Interviewer: The target is a bacterial DUF3168 domain-containing protein, or possibly one domain of it. Its site lies mostly on strands, with a helix alongside.

Target sequence: MKMYKEFLVSFLQNLENELKLDIYPIKATIESKENFIVYEISNEEIVLSIDNKLLVKEIEISLTIYSKKYQKLRNIKEDLENLLFSIDKKPTDILIAGEDEENGFYHSNMFLTFKF

Starting nanobody: QVQLVESGGGLVQAGGSLRLSCAASGRTSSIRFMGWFRQAQGKEREFVATIRLRGGRTYYTNSVKGRFTISRDDATNTVYLQMNSLKPEDTAIYYCAAIVKGGRKYVTDAGDYSYWGQGTQVTVSS

Structure prediction before any mutation:
């Protein structure tokens, strides 16, 4: 039923530990950090069960990698992509956006879809 | 199967504007991104802009930022490319393309787009 929230917490903690980076919810004010990740639940697919209870069948997570250094952004992006292939519950879709630069940071976004 | 049909190309003077349209039909519920690529004569097809159909987040190549705007109409499964301040360098065949769900895909890589339109010519005269 609502086990995707427990999955999300474990998934983000694992990413933080393996990448050695802090992961923040979207719109967090992040000061004095050179490298970090921001996440957002960018979509939830909800269906009604036979008993008319709401079930989440699919979520999409947006991850945006930020770094003040371009090469570091590339390295984090590669490490994240490799980690996503090794986790037990794998995303069914990985959509990787291009790279950009704004407000003193290089950044790249990816969207991960998980089915439950 | 998804079909993409572009329209709106033509001849325009430098500084002018054009609006391209791409209508998607078929199994459109599988589409995640719709975007535009262009190919000038003698060059490889290059990324122009793409839009995520859920949520509407957009991405652009640097040379068109501030001049081109991609948008969508969910009711009609149509995306638009508004091209303002056109330059002769924008002359190309413009292709609509779609990324469908499944797998690992880069939204700026033409090789990851599964469905393509036939293209529409845009010619910008000086």
């Amino acid at each position: 039923m609502k086990m995707y929230k427990e999955f999300l917490v474990s998934f983000l903690q694992n990413l933080e530990n393996e990448l050695k980076l802090d992961i923040y919810p979207i719109k967090a004010t992040i000061e004095s950090k050179e490298n970090f990740i921001v996440y957002e639940i960018s979509n939830e697919e909800i269906v009604l069960s036979i008993d008319n209870k709401l079930l989440v069948k699919e979520i999409e997570i947006s991850l945006t990698i930020y770094s003040k250094k371009y090469q570091k952004l590339r390295n984090i992006k590669e490490d994240l992509e490799n980690l996503l292939f090794s986790i037990d519950k794998k995303p069914t879709d990985i959509l990787i956006a291009g790279e950009d630069e704004e407000n003193g940071f290089y950044h790249s976004n990816m969207f991960l879809t998980f089915k439950f | 199967q998804v079909q993409l049909v572009e329209s709106g190309g033509g001849l325009v003077q430098a500084g002018g504007s054009l609006r391209l349209s791409c209508a998607a039909s078929g199994r459109t519920s599988s589409i995640r991104f719709m975007g535009w690529f262009r190919q000038a004569q003698g060059k490889e097809r290059e990324f122009v802009a793409t839009i995520r159909l859920r949520g509407g987040r957009t991405y652009y190549t640097n040379s068109v930022k501030g001049r081109f705007t991609i948008s969508r109409d969910d009711a009609t499964n149509t995306v638009y490319l508004q091209m303002n301040s056109l330059k002769p360098e924008d002359t190309a065949i413009y292709y609509c393309a779609a990324i469908v769900k499944g797998g690992r895909k880069y939204v700026t890589d033409a090789g990851d787009y599964s469905y393509w339109g036939q293209g529409t010519q845009v010619t910008v005269s000086s």

How do they meet?

Designer: The structures and binding outcomes are all predictions, with no measured affinities behind them. Numbering runs sequentially along each chain and follows no antibody scheme.

The binder's CDR3 backbone, between G102 and V107, hydrogen-bonds along the target strand from T92 to I96. In CDR1, R32 and F33 rest against target L95, while CDR2 reaches target residues including E60, A97 and F111. Each trial is compared with the baseline, the best design so far.

Interviewer: What happens with R104W+K105M, in CDR3?

Designer: The pair is strongly disfavored by the calculation. Binder R104 forms a salt bridge with target E81 and lies against F85, I94 and I96, while binder K105 pairs its backbone with target I94 and I96. The mutant cannot be placed reliably, so its contacts are unknown, and neither mutation can be blamed alone.

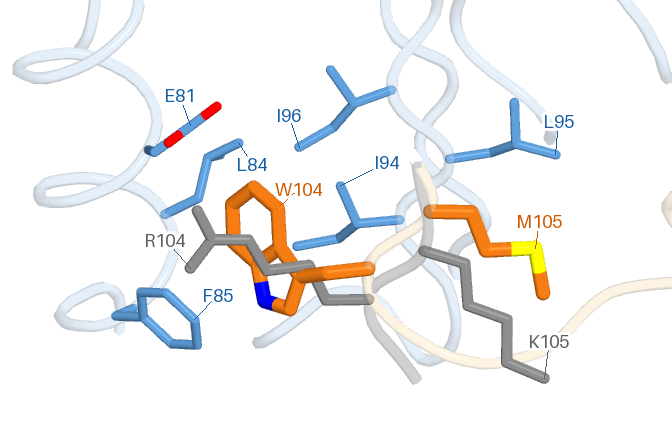
R104W+K105M near target E81, F85, I94 and I96, with old side chains gray, new ones orange and target residues blue. Only one of the repeated predictions is pictured each time, with dashes for its possible hydrogen bonds; a bond that most other predictions lack is treated as absent in the text.

Interviewer: And G103R+Y106F, in the same loop?

Designer: Computed binding goes down sharply. In the baseline, G103 makes backbone hydrogen bonds with target T92 and I94, and binder Y106 hydrogen-bonds to target E81 and touches I96. Arginine may crowd the paired backbones, and phenylalanine lacks a hydroxyl, but there is no dependable model of the mutant complex.

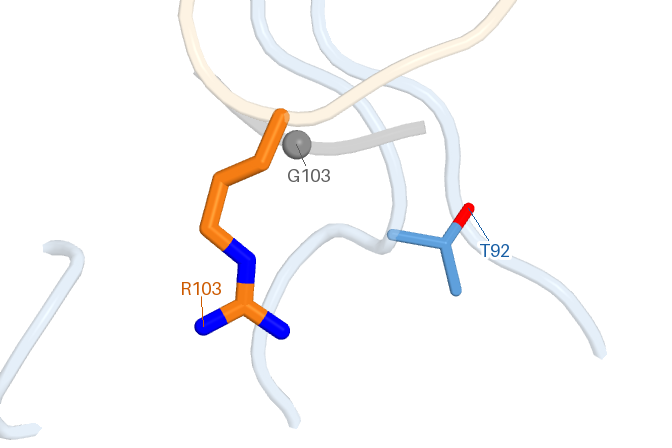
G103R beside target T92.

Interviewer: How does K105Y+V107Y fare?

Designer: It comes out far behind in the prediction. Both CDR3 positions normally pair with the target backbone, and V107 also nestles against target I96 and A97. Two rings may be too bulky here, though the mutant's placement is too uncertain to tell.

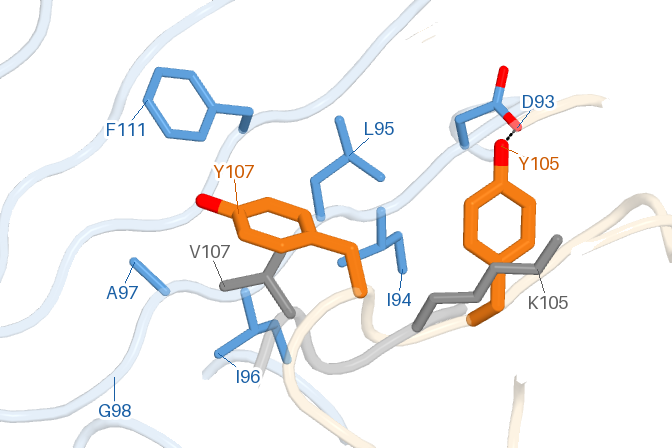
K105Y+V107Y with target D93 through G98 and F111.

Interviewer: What about M34V, in CDR1?

Designer: It is predicted to be neutral, so the baseline stays. Neither side chain keeps in touch with the target. Binder R54 gains a salt bridge to target E60, without evident benefit.

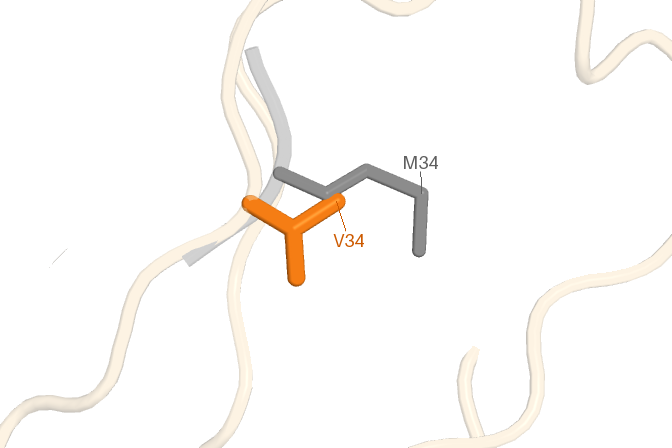
M34V, with no target residue close enough to draw.

Interviewer: What does I99M+R104Y do in CDR3?

Designer: It is computed to be unfavorable. Binder I99 only grazes target L95, whereas R104 supplies the charge that pairs with target E81. Losing that charge is a plausible cause, but the mutations come together and yield no trustworthy bound structure.

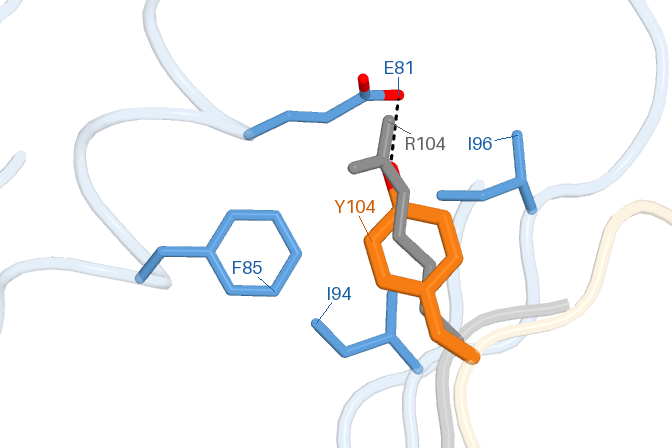
R104Y with target E81, F85, I94 and I96.

Interviewer: And R52Y, in CDR2?

Designer: Computed binding goes up greatly, and this becomes the baseline. The arginine hydrogen-bonds to target S42, forms a salt bridge with E60 and touches F111. Tyrosine hydrogen-bonds to target E60 and lies against E60, L95 and F111. Its ring and hydroxyl seem suited to a hydrophobic patch with an acidic rim. Meanwhile, binder R54 gains salt bridges to target E58 and E60.

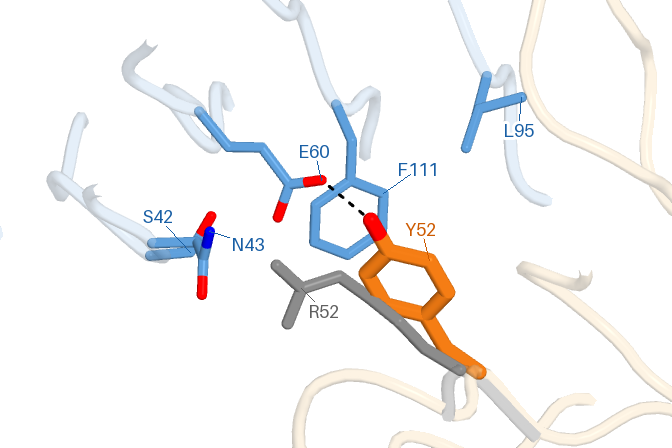
R52Y among target S42, E60, L95 and F111.

Interviewer: What comes of V107I, in CDR3?

Designer: It is predicted to be beneficial and is carried forward alongside R52Y. Like valine, isoleucine bonds to the backbone of target I96 and contacts I96 and A97. The extra carbon may fill the space better, but the unchanged contacts do not explain the gain.

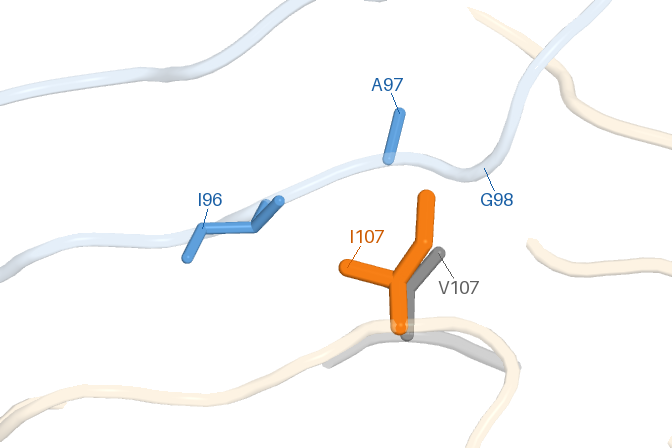
V107I beside target I96, A97 and G98.

Interviewer: How about R104D?

Designer: The calculation heavily disfavors it, and no reliable binding arrangement emerges. Aspartate would bring negative charge toward target E81, and it probably lacks the reach to cover F85, I94 and I96 as arginine does.

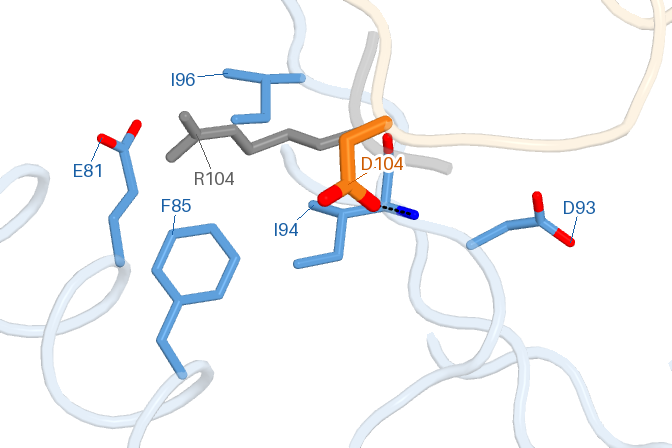
R104D with target E81, F85, D93, I94 and I96.

Interviewer: And K101R, also in CDR3?

Designer: It comes out about level in the prediction and is not kept. Lysine just brushes target D93. Arginine forms a salt bridge with target E58 but also approaches the positive target K115, so attraction and repulsion may cancel.

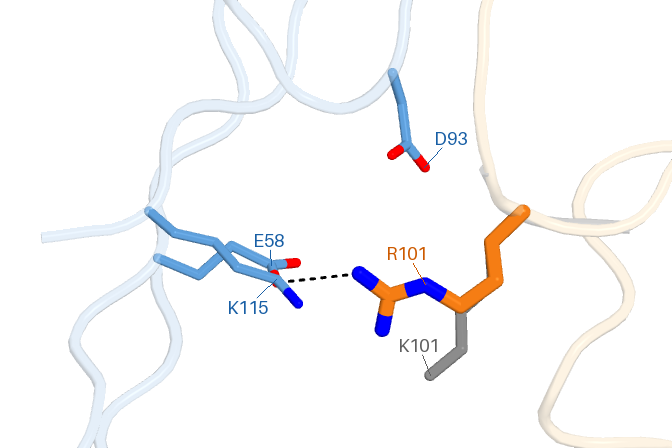
K101R near target E58, D93 and K115.

Interviewer: What happens with R57Y+Y106D, spanning CDR2 and CDR3?

Designer: The pair comes out ahead in the prediction, and both join the baseline. Binder position 57 trades contact with target N109 for contact with A97 and F111, plus a hydrogen bond to the G98 backbone. Binder position 106 lets go of target E81 but still touches I96.

Nearby, binder Y59 moves from target A97 and N109 to G98 and E99, hydrogen-bonding to the E99 backbone, and binder R54 leaves target N43. The new CDR2 contacts could explain the gain, but neither mutation is tested alone.

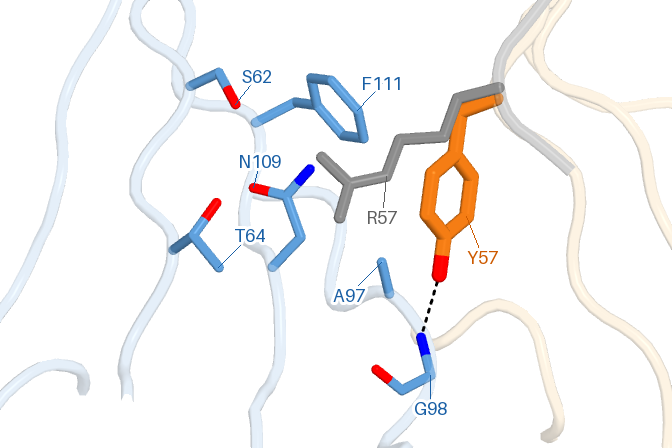
R57Y with target A97, G98, N109 and F111.

Interviewer: What does Y52R+G103N give?

Designer: It is predicted to be severely deleterious. The restored arginine regains its salt bridge with target E60 but loses L95, and binder R54 gives up its own bridge to E60. Asparagine keeps the backbone bond to target I94 but not T92. Binder R104 also loses target I94, although binder R32 and I107 gain contacts with target D93 and I96, respectively. The R52Y trial suggests the reversal is costly, while the share due to G103N is unknown.

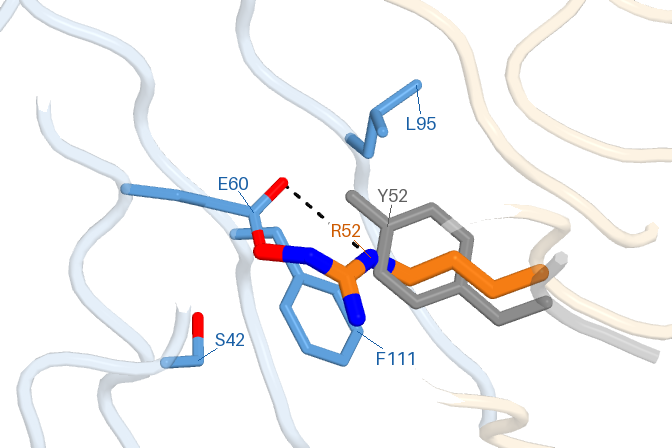
Y52R among target S42, E60, L95 and F111.

Interviewer: And K101Y+R104K?

Designer: Computed binding goes down. Binder position 101 still only skims target D93, and lysine at 104 keeps the bridge to target E81 and the contacts with F85, I94 and I96. Arginine's broad, flat end may fit better, but the contacts neither explain the loss nor identify the mutation responsible.

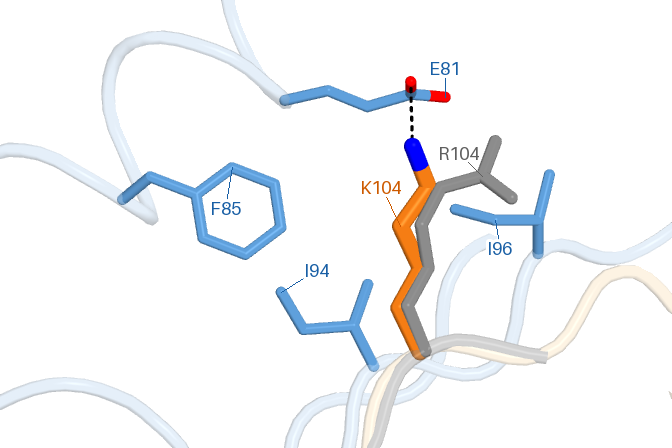
R104K with target E81, F85, I94 and I96.

Interviewer: How does G102T do, in CDR3?

Designer: It is computed to be highly unfavorable. The backbone hydrogen bond to target D93 survives, and binder G103 even adds one to that residue, so the contacts offer no explanation. Glycine may allow a loop shape that is strained with branched threonine.

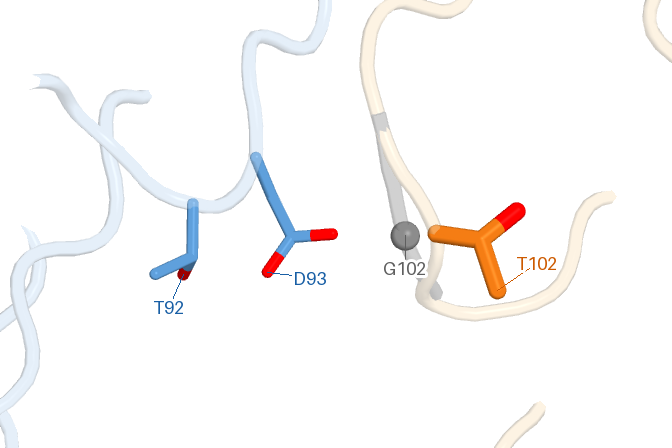
G102T beside target T92 and D93.

Interviewer: What about I107W?

Designer: It falls far behind in the prediction. Tryptophan retains the backbone bond to target I96 and spreads beyond A97 onto L95, I96, N109 and F111. However, binder Y57 shifts to target N109, losing A97 and its bond to G98, and binder Y59 no longer lies against target E99. The large ring appears to win its contacts at CDR2's expense.

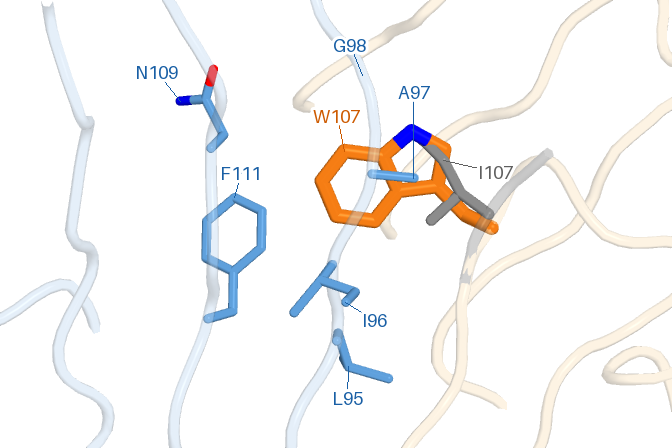
I107W with target L95 through G98, N109 and F111.

Interviewer: And R104W+I107N?

Designer: It is strongly disfavored by the calculation, with no credible placement on the target. The pair removes the charge facing target E81 and puts a polar group where isoleucine meets target A97. Either could matter.

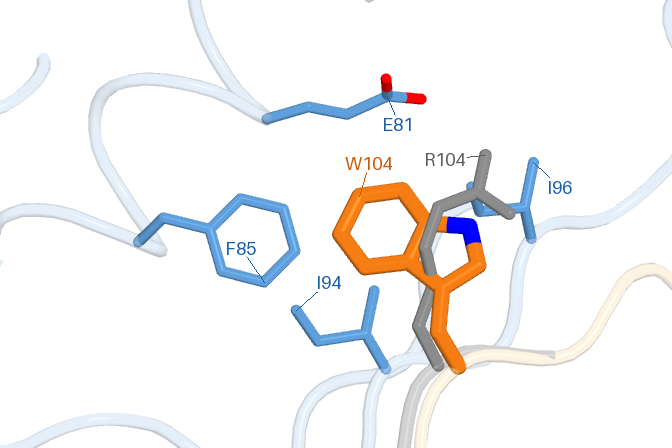
R104W with target E81, F85, I94 and I96.

Interviewer: What does K105I do?

Designer: Computed binding drops steeply. Both residues pair with the backbone of target I94 and I96 and lean on L95. Elsewhere, binder R54, Y57 and G102 lose their bonds to target E60, G98 and D93, respectively, while binder R32 gains a salt bridge to D93. Branching close to the backbone may nudge the whole binder out of position.

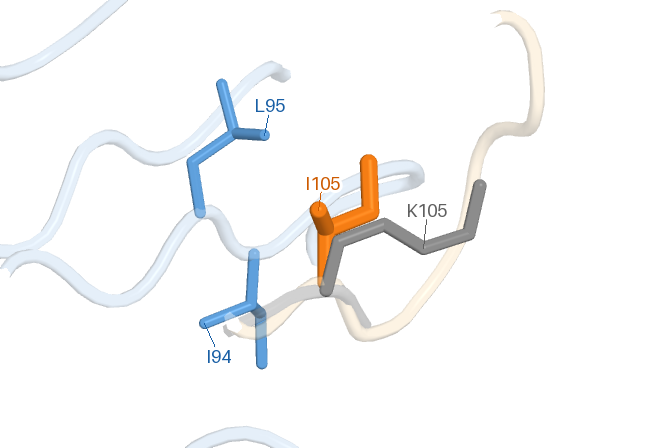
K105I beside target I94 and L95.

Interviewer: Which design is best overall?

Designer: The one carrying R52Y+R57Y+Y106D+V107I. It comes out far ahead of the start in the prediction, with a confidently modelled interface.

Final sequence: QVQLVESGGGLVQAGGSLRLSCAASGRTSSIRFMGWFRQAQGKEREFVATIYLRGGYTYYTNSVKGRFTISRDDATNTVYLQMNSLKPEDTAIYYCAAIVKGGRKDITDAGDYSYWGQGTQVTVSS

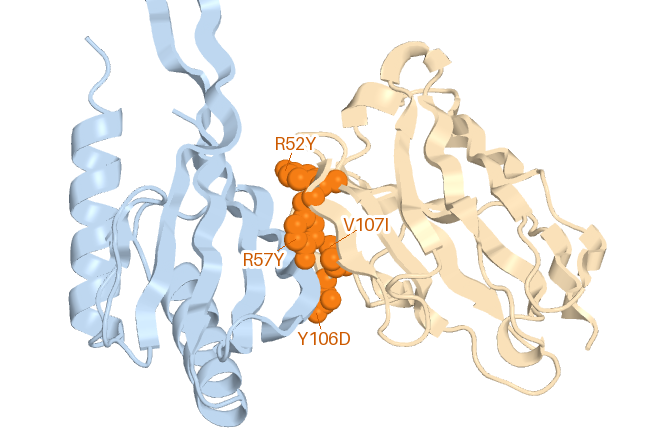
The final complex, with the target pale blue, the binder pale orange and side chains that differ from the start as orange spheres.

Interviewer: So what does this target want from a binder?

Designer: The predictions favor a CDR3 backbone paired along target T92 to I96. Within that loop, they favor keeping glycine at 102, lysine over isoleucine at 105, and a long, positive side chain at 104, where arginine reaches both target E81 and the hydrophobic F85, I94 and I96. Binder G103 also looks worth keeping, though it is changed only in pairs. Position 107 prefers a medium-sized hydrophobic residue against target A97, with isoleucine ahead of valine.

In CDR2, they favor tyrosine at 52, spanning target E60, L95 and F111 while binder R54 pairs with target E58 and E60. Tyrosine at 57, against target A97 and F111, is supported together with Y106D.

They argue against negative charge at binder position 104, branching near the backbone at 102 or 105, and a bulky ring at 107, where extra contacts come with losses in the neighboring loop.